A helical minibinder against 3-hydroxyacyl-[acyl-carrier-protein] dehydratase

The binder covers a surface made of a helix, a stretch of strand and the surrounding loops, where nonpolar side chains mingle with charged ones. This surface belongs to a 3-hydroxyacyl-[acyl-carrier-protein] dehydratase from Actinomycetota, and the 67-residue binder lays two helices across it. All structures and binding outcomes here are computed from a model of the interface, not measured.

Target sequence: MPLPDSAELVALLPHRPPFLFIDAVDAFQSGSSITARYRVTGDENFLSGHFPGNPVFPGVIQLEAMAQAGAIAVLADQRYGGKLPLFGGVEKVRWRRIVRPGEELVMTVELERLSARGGWGGGTATVDGAVACQARLFFALADASPDR

Starting binder: SAELDREIEAAEAQLAADQQMAADIQERLRKYPGGEDADGAREMLGKLQRLIRYQTKTLAELLEERS

Co-folded model of the target and the binder:
């Protein structure tokens, strides 16, 4: 199955800078799984000015990036048409290595079967093949505005 | 164990980074409460505060495991 254009997939998200944390999609099965990338610059809006000498990329942004990746997989699946996937929670979060400016997150999210109200997916973020963050992510499905 | 020590070190660093980000967002909202990014910043702050509570509990559990 040919891979859709990354720009088209990322455009499915309602997020906009400075709160968009997906640069590209590398692999994709709608409603099922996705692999996406985000390069940490250190210039993210809320990070400037506080990484002197020992910069650490915040864990919340790693989780948000994985949630945005999973949301693309949901939004691309017509079974969930008219629904907006919202990041509704996390479980079993483990931080395996520190992520620093200049590094690239590769995120894989595998969705479990979602009900009409939502469901879970497993997320793993790596840097150079080494796991940085693992979590179970909850996606709540809400009705999207008819005007959107 | 060395694995537990590394996990604690990573958890401490992540908690500190998330706490610093929360402080930065709070200060930005104090200075610019109606700024263009304020609604997104408030949403991120809420996620961050919930995550910090989770991380604090997790770190406490890891430290107890080492003792």
């Amino acid at each position: 199955m040919p891979l859709p254009d990354s720009a088209e997939l990322v455009a499915l998200l309602p997020h906009r800078p400075p709160f968009l944390f997906i640069d590209a999609v590398d692999a994709f099965q709608s409603g099922s799984s996705i692999t996406a990338r985000y390069r940490v610059t250190g210039d993210e809006n809320f990070l400037s000015g506080h990484f002197p000498g020992n910069p650490v990329f915040p864990g919340v942004i790693q989780l948000e990036a994985m949630a945005q990746a999973g949301a693309i997989a949901v939004l691309a699946d017509q079974r969930y048409g008219g629904k907006l996937p919202l990041f509704g929670g996390v479980e079993k979060v483990r931080w395996r290595r520190i992520v620093r400016p200049g590094e690239e997150l590769v995120m894989t999210v595998e969705l479990e079967r979602l009900s009409a109200r939502g469901g879970w997916g497993g997320g793993t973020a790596t840097v150079d093949g080494a796991v940085a963050c693992q979590a179970r992510l909850f996606f709540a499905l809400a009705d999207a505005s008819p005007d959107r | 164990s060395a694995e537990l020590d590394r996990e604690i070190e990573a958890a401490e660093a992540q908690l500190a980074a998330d706490q610093q980000m929360a402080a930065d967002i709070q200060e930005r909202l104090r200075k610019y409460p109606g700024g263009e990014d304020a609604d997104g910043a408030r949403e991120m702050l809420g996620k961050l505060q919930r995550l910090i509570r989770y991380q604090t509990k997790t770190l406490a559990e890891l430290l107890e495991e080492r003792s």

The first candidate carries D18K/K47H. As far as binding the target goes, the pair is predicted to be highly detrimental. In the starting design, binder D18 hydrogen-bonds to the backbone of target G59 and V60, and binder K47 forms a salt bridge with target E64. Reversing one charge and largely removing the other probably disrupts these pairings, though the candidate cannot be placed reliably.

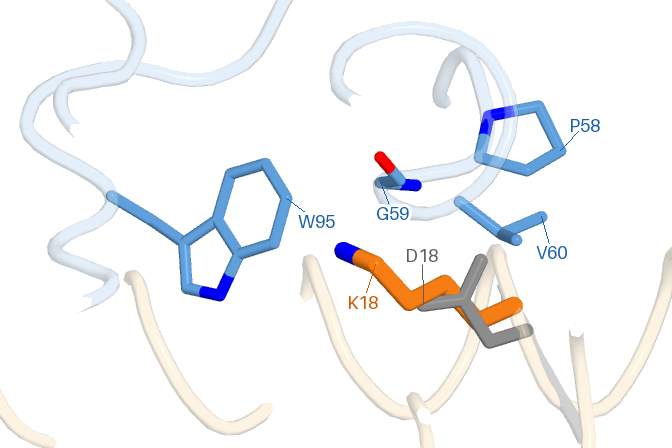
D18K laid onto the earlier design's pose, with the old side chain gray, the new one orange, and target P58, G59, V60 and W95 blue. Only one of the repeated predictions is pictured each time, with dashes for its possible hydrogen bonds; the discussion ignores those that don't recur across predictions.

When R28I/D37Q is introduced into the starting design, the predicted complex is much weaker. Both original residues hydrogen-bond to target N45, while binder R28 rests on target F46 and binder D37 on target P18. No dependable structure emerges to show which change matters more.

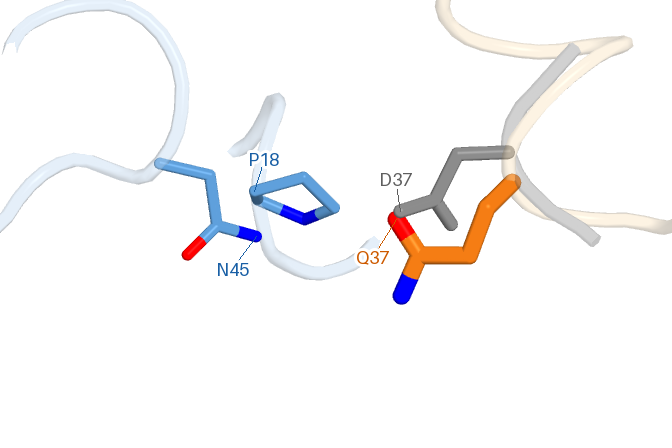
D37Q beside target P18 and N45.

With A10L/L51F in place, the binder is predicted to outbind the starting design by a wide margin. Binder A10 only grazes target W95, whereas leucine lies along target W95, R96, R97 and I98. At binder position 51, phenylalanine keeps leucine's contacts with target V60 and L63 and adds G59, V90, V93 and W95. Both larger side chains plausibly bury more nonpolar surface, and both are carried forward.

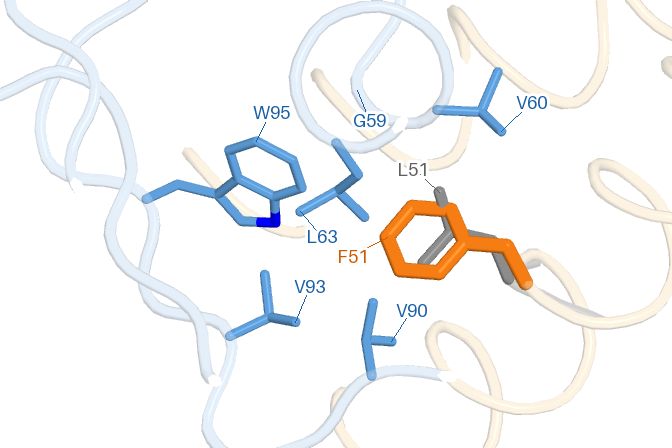
L51F among target G59, V60, L63, V90, V93 and W95.

For predicted binding, M21F/K47A is a large step down from the best design so far. At binder position 21, phenylalanine touches target P58, V60 and I61 as methionine does, and exchanges target L47 for F46. Alanine at binder position 47 gives up the salt bridge to target E64. That loss seems the likelier cause, although the pair does not isolate it.

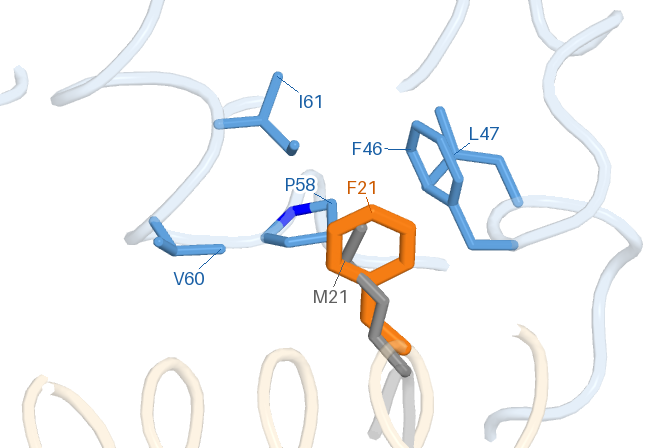
M21F beside target F46, L47, P58, V60 and I61.

When E7W/D24I is introduced, the modelled complex is much weaker. Binder E7 forms a salt bridge with target R94; tryptophan lies against that arginine but cannot balance its charge. Binder position 24 only skims target F46 and H50 with either side chain, so isoleucine probably offers little in return.

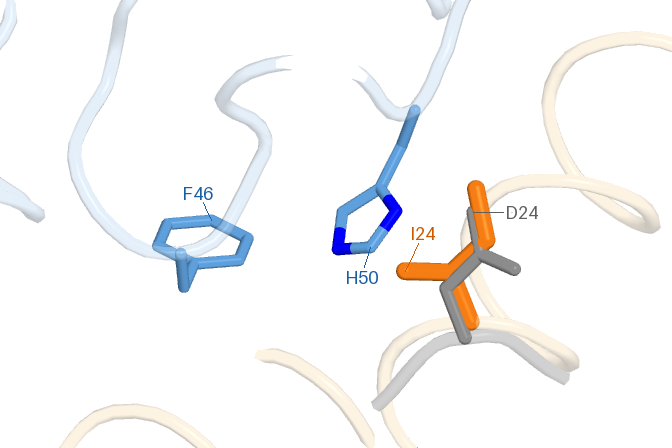
D24I near target F46 and H50.

With D18Y/Y54R in place, the binder is expected to fall far short of the best design so far. Both original side chains hydrogen-bond to the target backbone, binder D18 at G59 and V60, and binder Y54 at K92 and V93. Such bonds demand a particular reach and direction, which the replacements may lack, though their placement is uncertain.

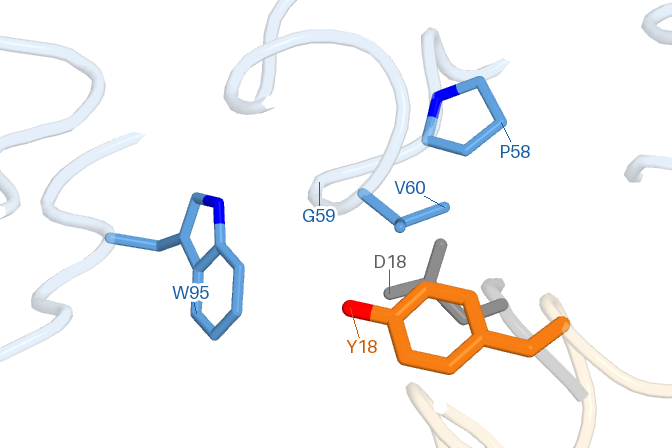
D18Y beside target P58, G59, V60 and W95.

As far as binding goes, Q14Y/M21F is predicted to be beneficial. At binder position 14, tyrosine preserves glutamine's hydrogen bond to target Q62 and contact with W95. It trades a backbone hydrogen bond at target G59 for bonds at R97 and V99, and its ring meets V56, G59 and I98. Binder F21 again exchanges target L47 for F46. Tyrosine's combination of ring and hydroxyl may explain the gain, but the changes arrive together and both are kept.

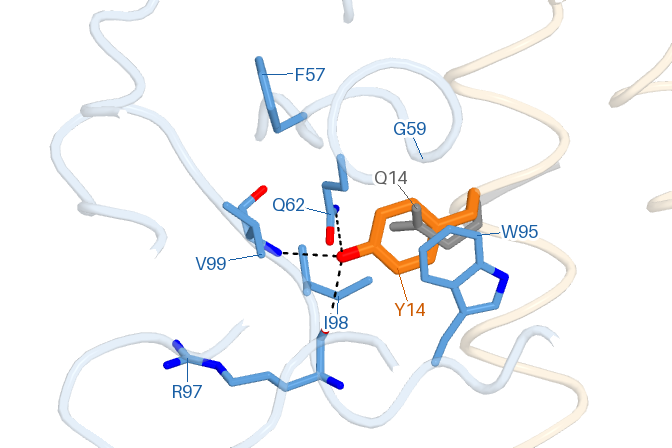
Q14Y among target G59, Q62, W95, R97, I98 and V99.

When D18E/M44F is introduced, the computed complex is much weaker. Glutamate retains the backbone hydrogen bonds to target G59 and V60, and binder F44 adds target V60 and I61 to methionine's contacts with target F19 and F21. Elsewhere, binder A41 leaves target F19, binder K47 packs less against target E64, and binder Y54 loses its hydrogen bond to target V93. The larger side chains may push the second helix out of position.

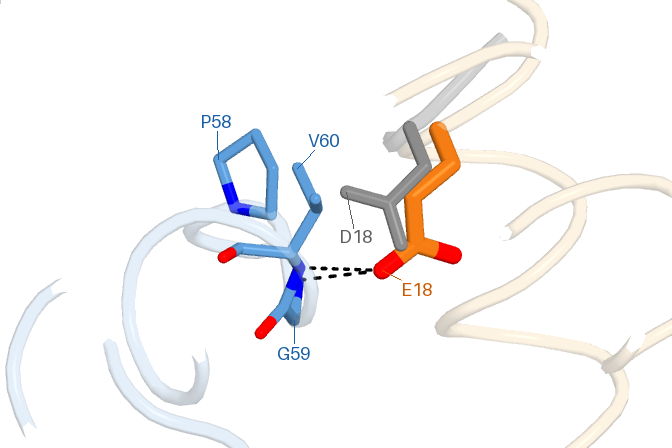
D18E beside target P58, G59 and V60.

With D18E/L48R in place, the binder is predicted to underperform the best design so far by a wide margin. Binder D18 and L48 both sit against target V60. Lengthening the acid while bringing a bulky charge to this nonpolar spot could spoil the fit, but there is no trustworthy structure to confirm it.

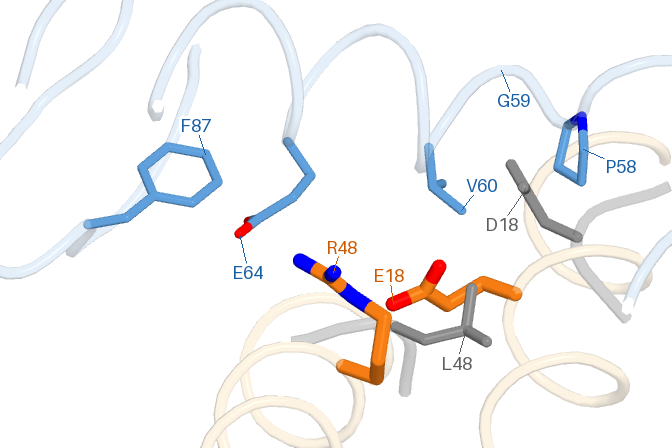
D18E/L48R with target P58, G59, V60, E64 and F87.

In terms of predicted binding, I25L/R28V is roughly neutral. Leucine keeps isoleucine's contact with target F46 and also reaches F19, while valine gives up arginine's contacts with target N45 and F46. The backbone of binder A17 gains a hydrogen bond to target H50. Gains and losses may cancel, and the candidate is not adopted.

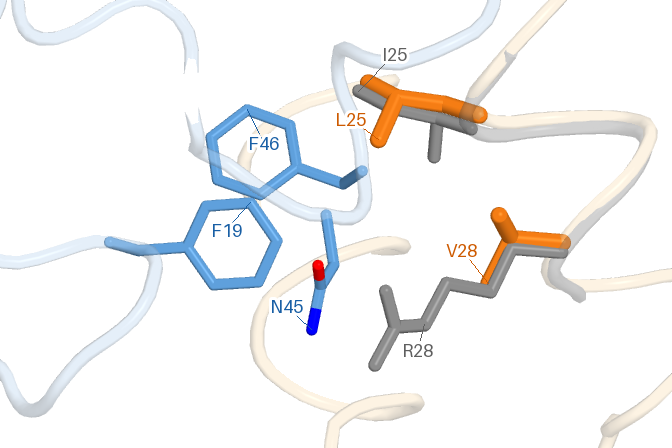
I25L/R28V near target F19, N45 and F46.

When A17L/Q55M is introduced, the complex is expected to be much weaker. Leucine touches target V56 just as alanine does, and methionine settles against target W95, which glutamine hardly reaches. However, binder D18 loses its packing against target P58 and G59, suggesting that the added bulk disturbs a close fit nearby.

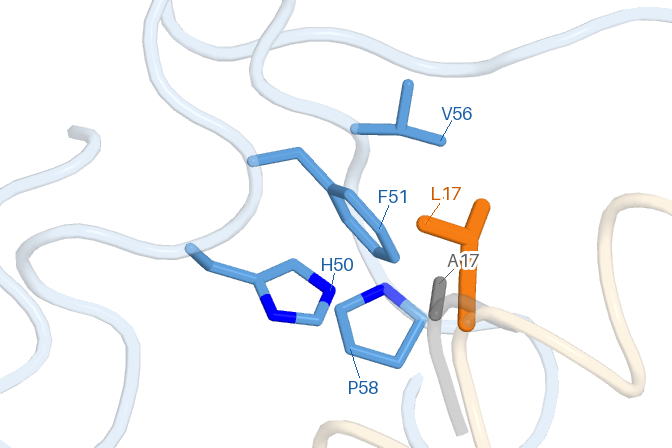
A17L beside target H50, F51, V56 and P58.

With D18L/Y54W in place, predicted binding falls far below that of the best design so far. Leucine cannot reproduce aspartate's hydrogen bonds to target G59 and V60, and tryptophan lacks the hydroxyl that tyrosine offers the backbone of target K92 and V93. Either loss could matter, and the candidate finds no well-defined position on the target.

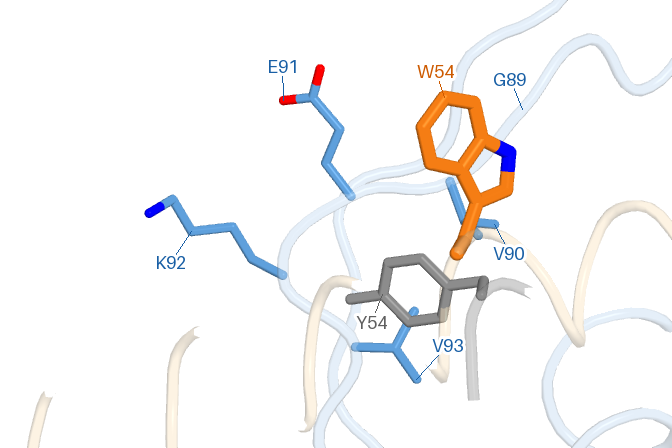
Y54W beside target G89, V90, E91, K92 and V93.

As far as binding goes, Y14W/K47Y is computed to be strongly detrimental. It removes the hydroxyl linking binder Y14 to target Q62, R97 and V99, along with the charge pairing binder K47 with target E64. The new rings presumably replace neither function, although their contacts remain unresolved.

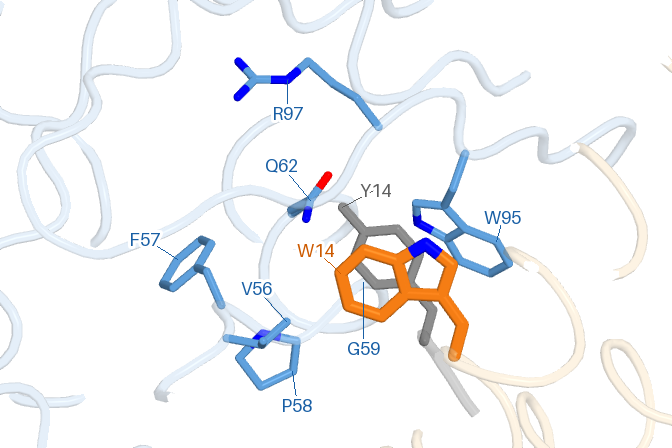
Y14W among target V56, G59, Q62, W95 and R97.

When I25L/M44W is introduced, the predicted complex is weaker. Binder position 25 stays on target F46, and tryptophan extends beyond methionine's partners, target F19 and F21, to V60, I61 and E64. As in the candidate with phenylalanine here, binder A41 and K47 lose packing against target F19 and E64, respectively. A large ring may crowd out its neighbours.

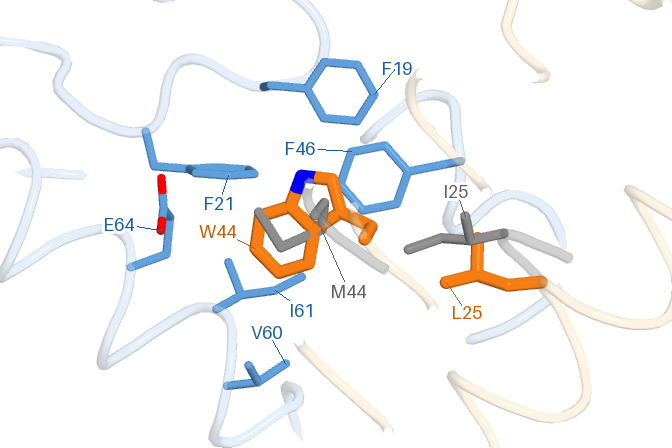
I25L/M44W with target F19, F21, F46, V60, I61 and E64.

With A17R/F21N in place, the binder is expected to trail the best design so far by a long way. Arginine stays against target V56, but asparagine touches only target L47, abandoning phenylalanine's contacts with F46, P58, V60 and I61. Binder D18 and I25 also lose packing. Gains elsewhere, including a salt bridge from binder E7 to target R96, apparently cannot compensate for the lost nonpolar contact.

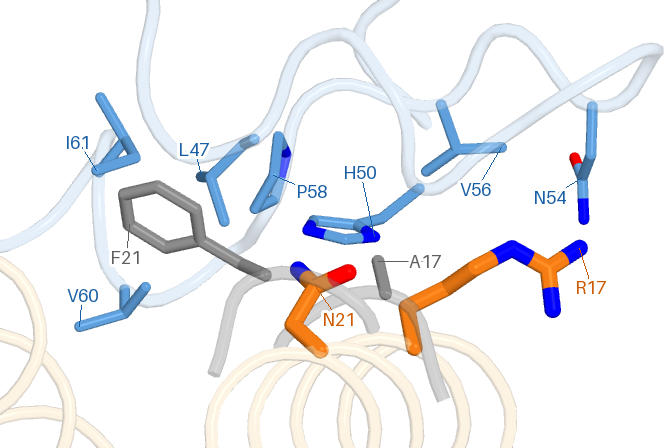
A17R/F21N with target L47, H50, V56, P58, V60 and I61.

For binding the target, I25L/L48T is predicted to be beneficial. Binder position 25 shifts its contact from target F46 to F19, threonine maintains the old leucine's contact with target V60, and binder M44 now reaches that valine too. Since I25L brings no net gain in its other pairings, the smaller threonine may help the helix settle, though it is not tested alone. Both changes are kept.

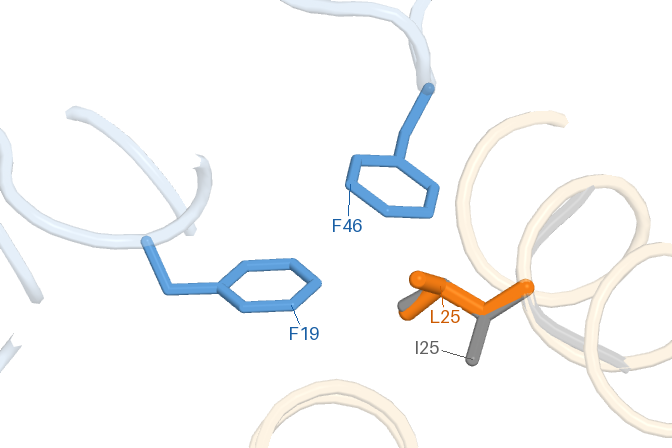
I25L beside target F19 and F46.

The best design overall carries A10L/Q14Y/M21F/I25L/L48T/L51F. It is predicted to bind far better than the starting design, and its interface is modelled with confidence.

Final binder: SAELDREIELAEAYLAADQQFAADLQERLRKYPGGEDADGAREMLGKTQRFIRYQTKTLAELLEERS

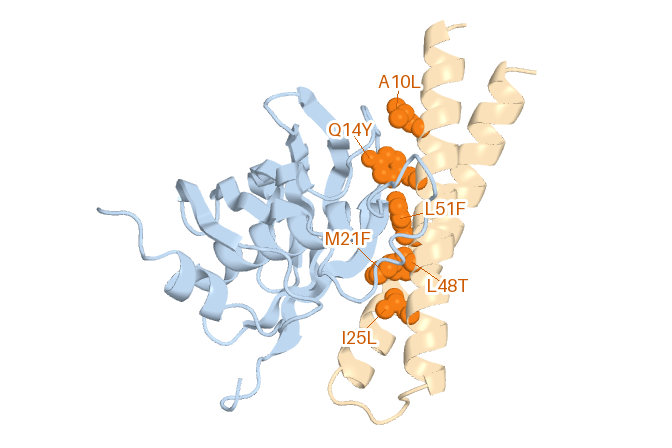
The final complex, with the target pale blue, the binder pale orange, and side chains that differ from the start as orange spheres.

Against this target, the predictions favor nonpolar packing around closely fitted polar contacts. On the binder, that means leucine at 10 along target W95 to I98, phenylalanine at 51 among target V60, L63, V90, V93 and W95, and a large nonpolar residue at 21 over target P58, V60 and I61. The favored polar partners are tyrosine at 14 for target Q62 and nearby backbone, aspartate at 18 for the backbone of target G59 and V60, lysine at 47 for target E64, and tyrosine at 54 for the backbone of target K92 and V93.

Because the changes come in pairs, these individual preferences are inferences. Still, every candidate that replaces binder D18, even with glutamate, or binder K47 is predicted to bind far worse. The predictions also favor keeping binder position 7 acidic, 17 small and 44 flexible, and pairing leucine at 25 with threonine at 48. They argue against large rings at 44, arginine at 48, and added bulk that gains contacts at its neighbours' expense.